Client: The target is profilin, an actin-binding protein, here from Streptomyces. Its sequence: MATLQEYVDKDLVGTNNVRRAAIIRADDGGTLAESDGGLLRDGEGADIIALFRDPSEVRAKGVVVGGEQFAGVKGDEKSICATKGADGIAIARTDRSIIIGFYQEGEAPCDALLTVGNVADSLREDGY

My starting design is this helical minibinder: MTKEEAKRKMEELKKRPLEGIDGVRKLMREAKKQGIEKVLKKKLEEYKKNFNKEFKEEVKKLNQ

In silico complex, binder last:
Amino acid sequence: MATLQEYVDKDLVGTNNVRRAAIIRADDGGTLAESDGGLLRDGEGADIIALFRDPSEVRAKGVVVGGEQFAGVKGDEKSICATKGADGIAIARTDRSIIIGFYQEGEAPCDALLTVGNVADSLREDGY
Amino acid sequence: MTKEEAKRKMEELKKRPLEGIDGVRKLMREAKKQGIEKVLKKKLEEYKKNFNKEFKEEVKKLNQ
Repeated sequence: MATLQEYVDKDLVGTNNVRRAAIIRADDGGTLAESDGGLLRDGEGADIIALFRDPSEVRAKGVVVGGEQFAGVKGDEKSICATKGADGIAIARTDRSIIIGFYQEGEAPCDALLTVGNVADSLREDGY
Repeated sequence: MTKEEAKRKMEELKKRPLEGIDGVRKLMREAKKQGIEKVLKKKLEEYKKNFNKEFKEEVKKLNQ
């Protein structure tokens, strides 16, 4: 059974579909694992949780990660995509976790979404 | 599973409509469990291409 840090290192960043990644707790937004320290500022995890409660606000509010504003492109109860120029984030949710992947120019939004979604599927199988 | 049953499953998977990104993942997982991932290769590439095209169009609207 893989650890959360192994998911980040191998199944997120290691795929080359995202450059940075984090897994946070779905109930309070605290970081469980991350590729680099300080990916989320205080309150950003909770704001992402709130977006999953009302995904219609994704386009209006966007997503703030690392203090940077990303314009919301798509969102539903299971996934969110946002962009800032050529950079972007893909986010997937499980009952107990939220998986965040950052992608850059040269990486594709669909591949990033599939990558975070595959980890979410694995975490669901593990009880998250 | 007989060869005939395997062929029918491959054709069913190729014809199954994709139901968004979640449906793509479910279909890929099912094909992987059956060892027939390659039958979906073309369908998946077309889905990704269309998804990324629509995504770029939505991004252009955000920059207006």

Where does it sit?

Consultant: Its second and third helices lie against the target helix running from P109 to E125 and the neighbouring strands carrying V73, C81 and T83. All structures and binding changes here are computed, not measured.

Client: Are I to M at position 21 and R to Q at 25 bad news for binding?

Consultant: Yes, predicted binding suffers badly. In the binder's second helix, M21 keeps isoleucine's contacts with target L113 and L114. Neutral Q25, however, loses arginine's salt bridge to target D121, the likelier cost.

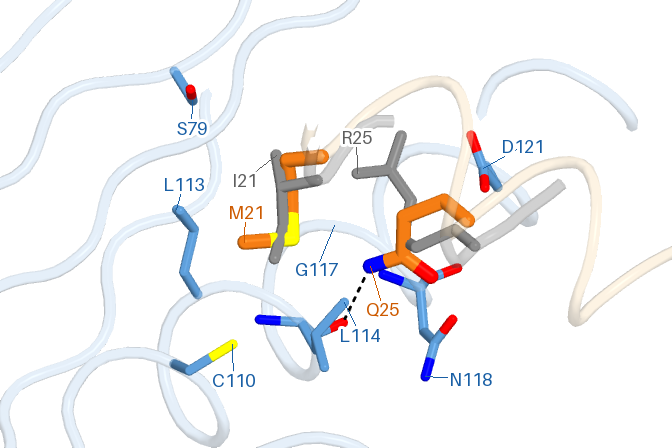
R25Q and I21M near target L113, L114 and D121, with old side chains gray, new ones orange and target residues blue. Each close-up shows one of several predicted models, with close polar atoms joined by dashes; the discussion ignores those that don't recur across predictions.

Client: Would R to Y at position 29 and N to F at 52 change binding from the best design so far?

Consultant: Yes, it is predicted to be much weaker. Binder R29 lay against target D121, and N52, in the third helix, hydrogen-bonded to the target's C110 backbone. The variant has no reliable placement, so contacts cannot explain more.

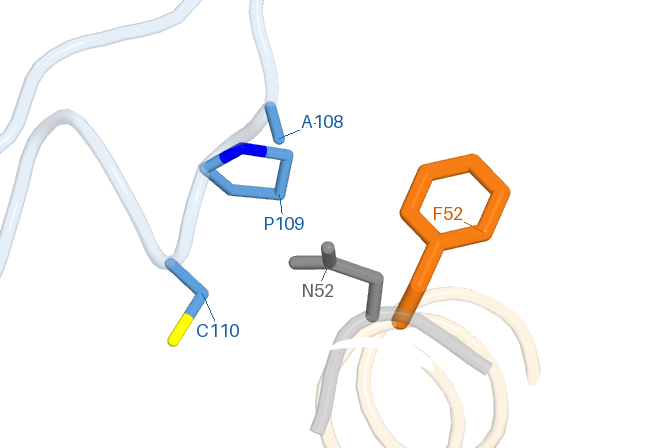
N52F beside target A108, P109 and C110.

Client: Characterise the effect of I to V at position 21 with N to I at 52.

Consultant: Very unfavourable in the model, and again the binder's position is uncertain. Valine shortens the side chain touching target L113 and L114, while isoleucine's side chain cannot hydrogen-bond to C110. Either could matter.

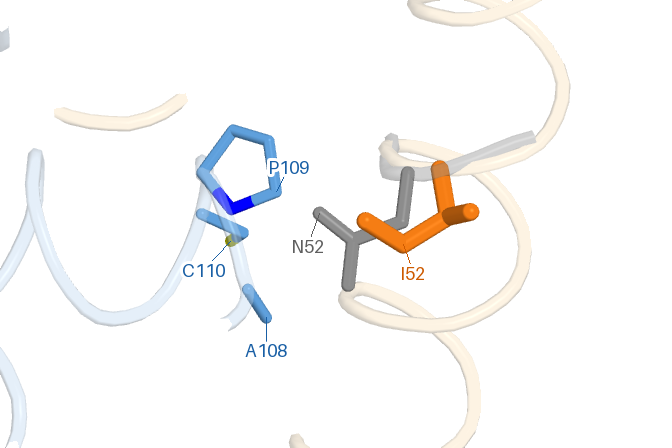
N52I beside target A108, P109 and C110.

Client: How does K to Y at position 48 with V to Y at 59 compare with the best design so far?

Consultant: Its predicted affinity falls short. Both tyrosines make contacts, Y48 with target D111 and L114 and Y59 with T83. But lysine's salt bridge to D111 goes, as does binder N52's bond to C110, which may outweigh the gains.

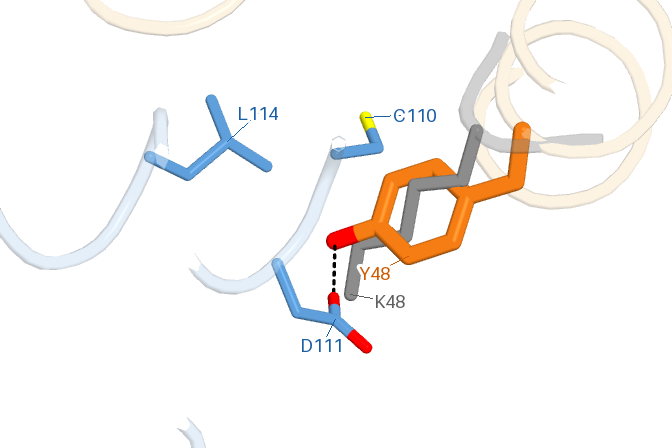
K48Y beside target C110, D111 and L114.

Client: Are K to I at position 7 and N to D at 52 bad news?

Consultant: No, predicted binding rises sharply, and this becomes the best design so far. Position 7, in the first helix, stays clear of the target. D52 keeps the bond to the target's C110 backbone. That lies at the start of a helix, where exposed amides welcome negative charge, so aspartate is the plausible cause, though it is not tested alone.

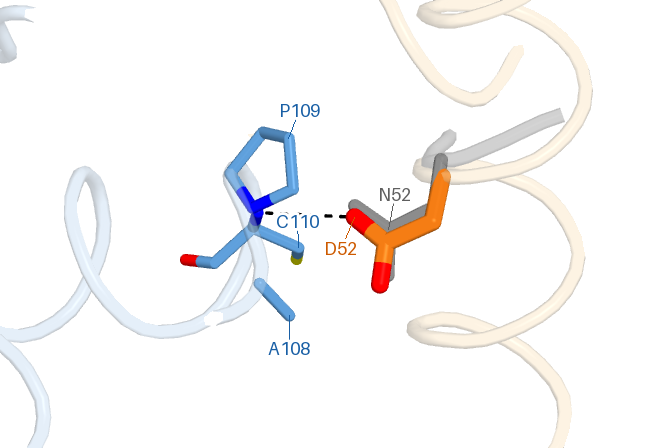
N52D beside target A108, P109 and C110.

Client: On that new design, would R to S at position 25 and Y to E at 47 alter binding?

Consultant: Yes, the model has it far weaker. Short S25 hydrogen-bonds to target N118 but gives up the D121 salt bridge and the packing along L114 and G117. E47 loses tyrosine's contact with target C110.

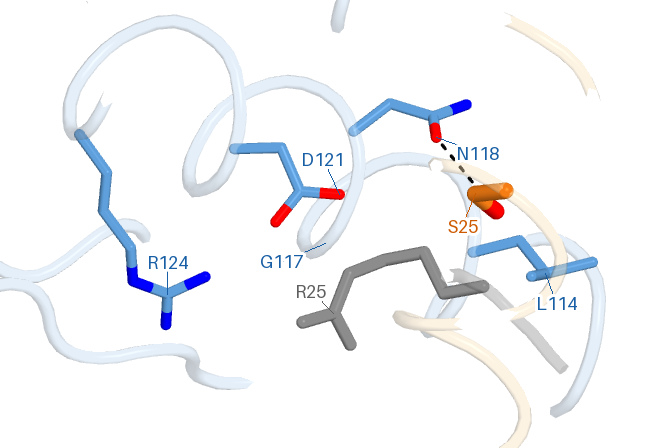
R25S beside target L114, N118 and D121.

Client: Characterise K to H at position 38 with E to Y at 58.

Consultant: Favourable: predicted binding improves, and both edits carry forward. Position 38 has no lasting target contact. Y58 trades a salt bridge with target R59 for packing on V73, which binder V59 now also touches, while binder R29 gains hydrogen bonds to N118 and S122. Covering the nonpolar valine may be worth more than the charge pair.

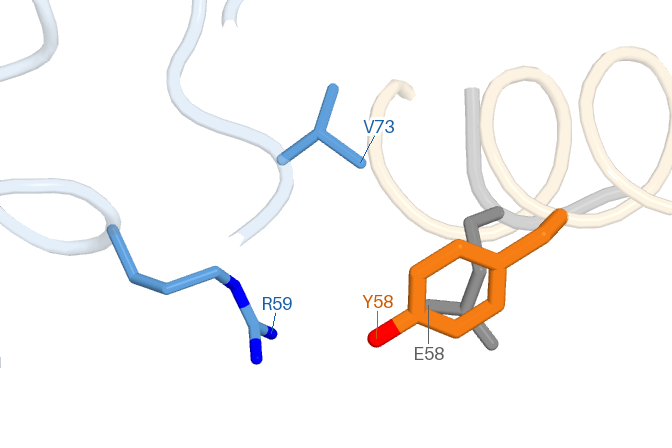
E58Y beside target R59 and V73.

Client: How does K to H at position 33 with D to L at 52 compare with this design?

Consultant: It falls short in the predictions. H33 drops lysine's salt bridge to target E125, and L52 touches P109 but cannot bond to the C110 backbone. Binder R29 also loses polar contacts, so the cost may be shared.

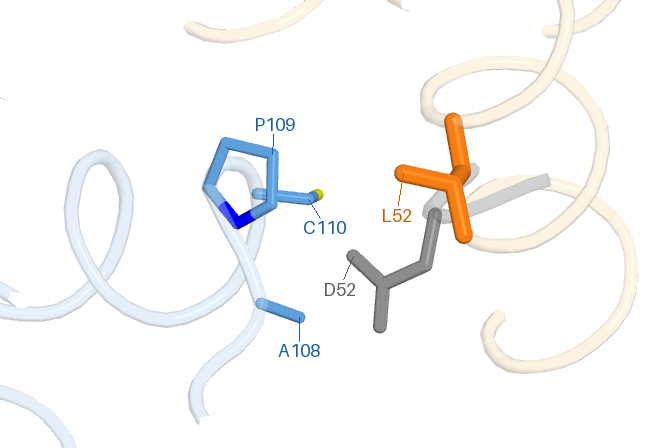
D52L beside target A108, P109 and C110.

Client: Are K to R at position 33 and V to S at 59 bad news?

Consultant: No, predicted binding is about level, and the best design so far stands. R33 preserves the salt bridge to target E125, and S59 touches T83 instead of V73. Both positions seem to allow some latitude.

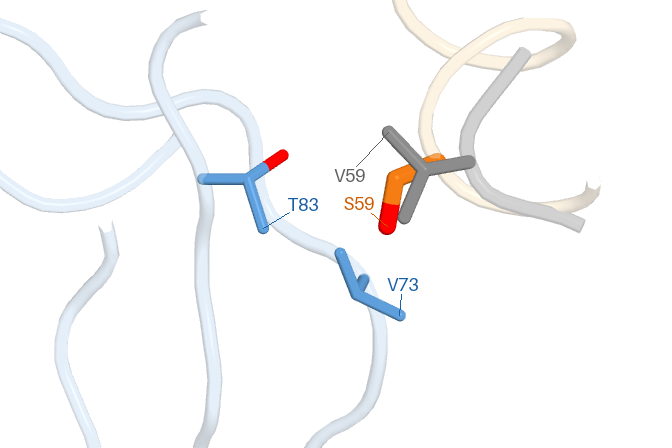
V59S beside target V73 and T83.

Client: Would R to I at position 29 and F to Q at 55 make a difference?

Consultant: Yes, much weaker binding is expected. R29 paired with target D121 and E125 and hydrogen-bonded to N118 and S122, whereas isoleucine only grazes D121. Q55 bonds to target Y103 but loses phenylalanine's contact with C81, leaving a polar group on a largely nonpolar patch.

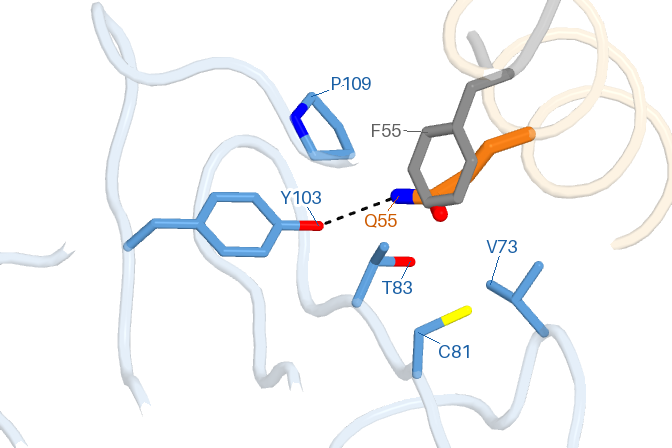
F55Q among target V73, C81, T83, Y103 and P109.

Client: Characterise K to N at position 33 with F to N at 55.

Consultant: Strongly unfavourable, by prediction. N33 loses the link to target E125. N55 retains V73 and P109 but no longer reaches C81 or T83, again suggesting that this patch prefers a large nonpolar side chain.

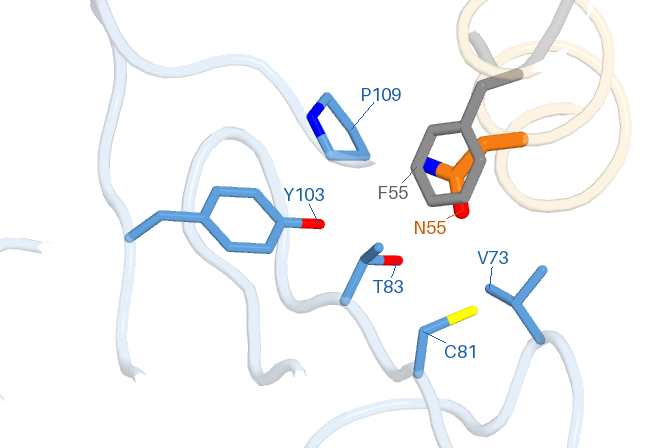
F55N among target V73, C81, T83 and P109.

Client: How does D to Y at position 52 with Y to F at 58 compare?

Consultant: It falls far short in modelled affinity. F58 still covers target V73 and adds R59. Y52 rests on P109 without the C110 backbone bond, the more suspicious change, although binder R29 and K33 lose polar contacts too.

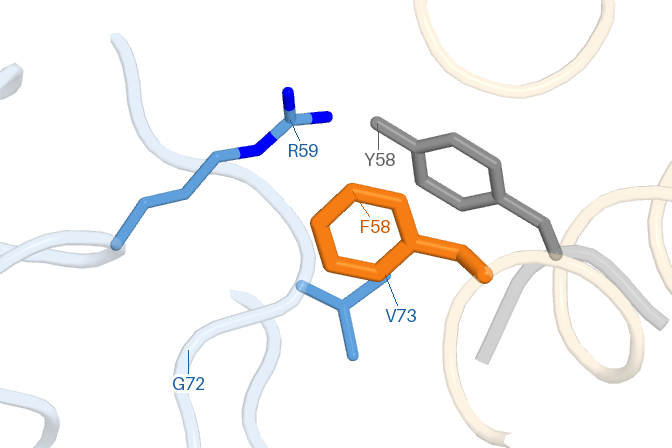
Y58F beside target R59, G72 and V73.

Client: Are K to Y at position 48 and L to R at 62 bad news?

Consultant: Yes, computed binding drops steeply. Y48 again forfeits the salt bridge to target D111. R62 bonds to the target's G72 backbone but abandons leucine's packing on R59 and V73, apparently a poor exchange.

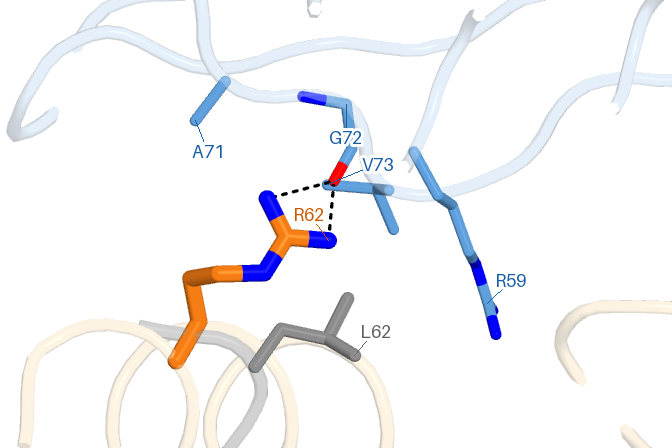
L62R beside target R59, G72 and V73.

Client: Would I to M at position 21 and R to K at 25 change anything?

Consultant: Yes, binding is predicted to weaken. M21 adds contact with target C110, and K25 keeps the D121 salt bridge but leaves N118. Binder K33 also parts from E125. Charge alone may not replace arginine's reach and broad tip, though methionine could share the blame.

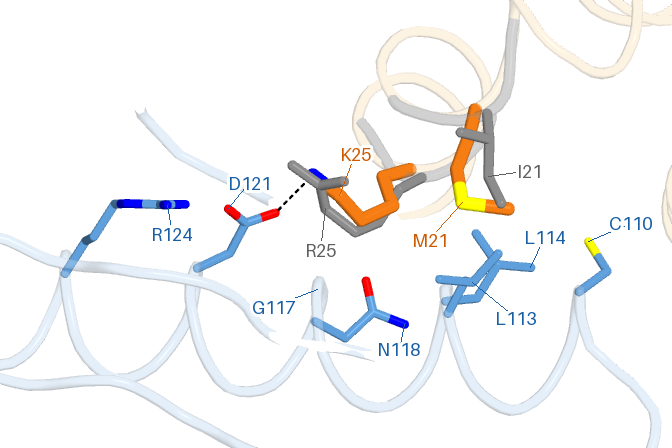
R25K and I21M near target L113, L114, N118 and D121.

Client: Characterise F to L at position 51 with Y to H at 58.

Consultant: Very unfavourable in the model. H58 still touches target V73, but L51 keeps only C110, losing L113. The smaller side chain probably underfills that spot.

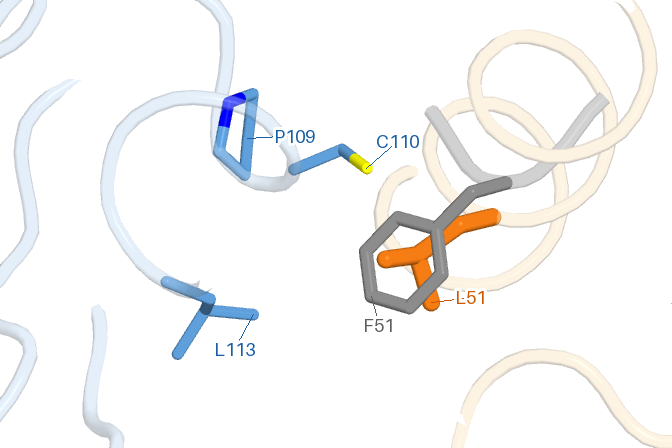
F51L beside target P109, C110 and L113.

Client: How does K to I at position 48 with Y to A at 58 compare?

Consultant: Predicted affinity is lower. I48 adds packing on target L114 but cannot pair with the charge of D111. A58 no longer reaches target V73, and binder V59 loses it too.

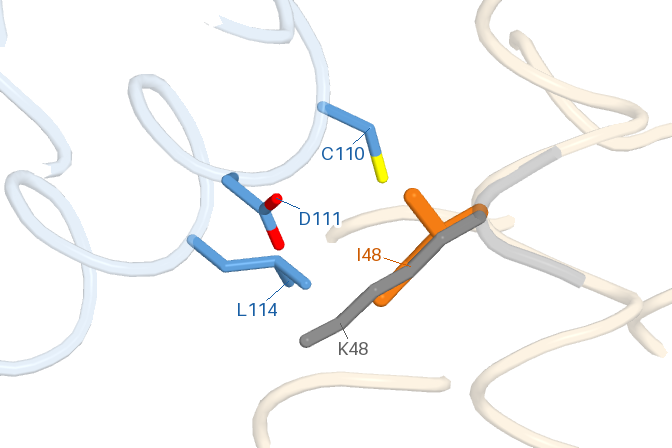
K48I beside target C110, D111 and L114.

Client: Are R to K at position 25 and F to L at 51 bad news together?

Consultant: Yes, predicted binding suffers heavily. K25 holds target D121 but slips off L114, and L51 again misses L113. The drop exceeds that of the earlier K25 variant, which points towards position 51 without isolating it.

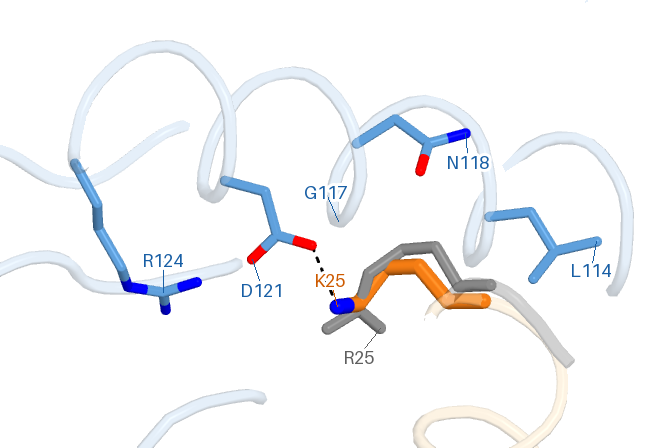
R25K beside target L114, N118 and D121.

Client: Would returning D to N at position 52 and Y to E at 58 alter binding?

Consultant: Yes, it is expected to be weaker. N52 keeps the bond to target C110 without the charge, and E58 hardly reaches V73. Since I7 and H38 remain, at least one of D52 and Y58 evidently contributes.

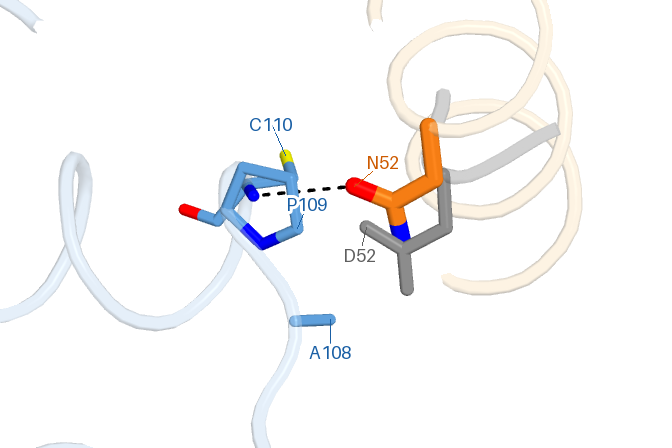
D52N beside target A108, P109 and C110.

Client: Characterise R to F at position 29 with F to M at 51.

Consultant: Strongly unfavourable in the predictions. F29 lies against target D121 and E125 with none of arginine's salt bridges or hydrogen bonds. M51, like leucine, loses target L113.

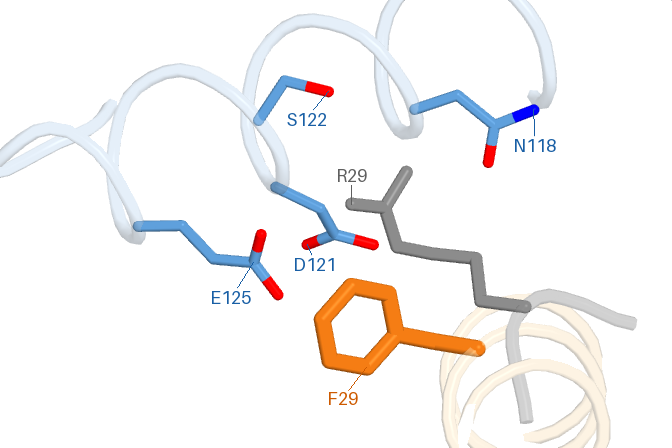
R29F beside target N118, D121, S122 and E125.

Client: Which design comes out best overall?

Consultant: The one from round seven, predicted to bind far better than the start, with a confidently modelled interface. It carries K to I at position 7, K to H at 38, N to D at 52 and E to Y at 58. Its sequence: MTKEEAIRKMEELKKRPLEGIDGVRKLMREAKKQGIEHVLKKKLEEYKKNFDKEFKEYVKKLNQ

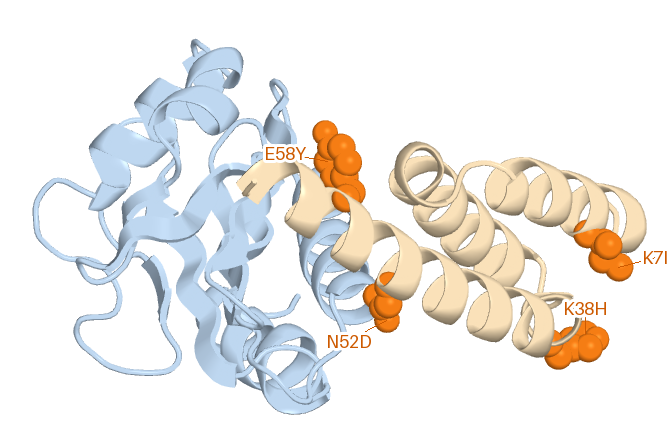
The final complex, with the target pale blue, the binder pale orange and side chains that differ from the start as orange spheres.

Client: What does this target want from a binder?

Consultant: Edits came in pairs, so individual roles are inferred. The predictions favour positive charges facing the target's acidic residues: arginine at binder positions 25 and 29 around D121, lysine or arginine at 33 for E125, and lysine at 48 for D111. They favour aspartate at 52 for the C110 backbone.

They also favour nonpolar cover: binder I21 on target L113 and L114, Y47 and F51 on C110 with F51 reaching L113, F55 across V73, C81, T83 and P109, and Y58 and L62 over V73. They disfavour bulky uncharged residues at 52, smaller or polar replacements for the phenylalanines, and giving up the salt bridges at 25, 29 or 48 for new packing or hydrogen bonds.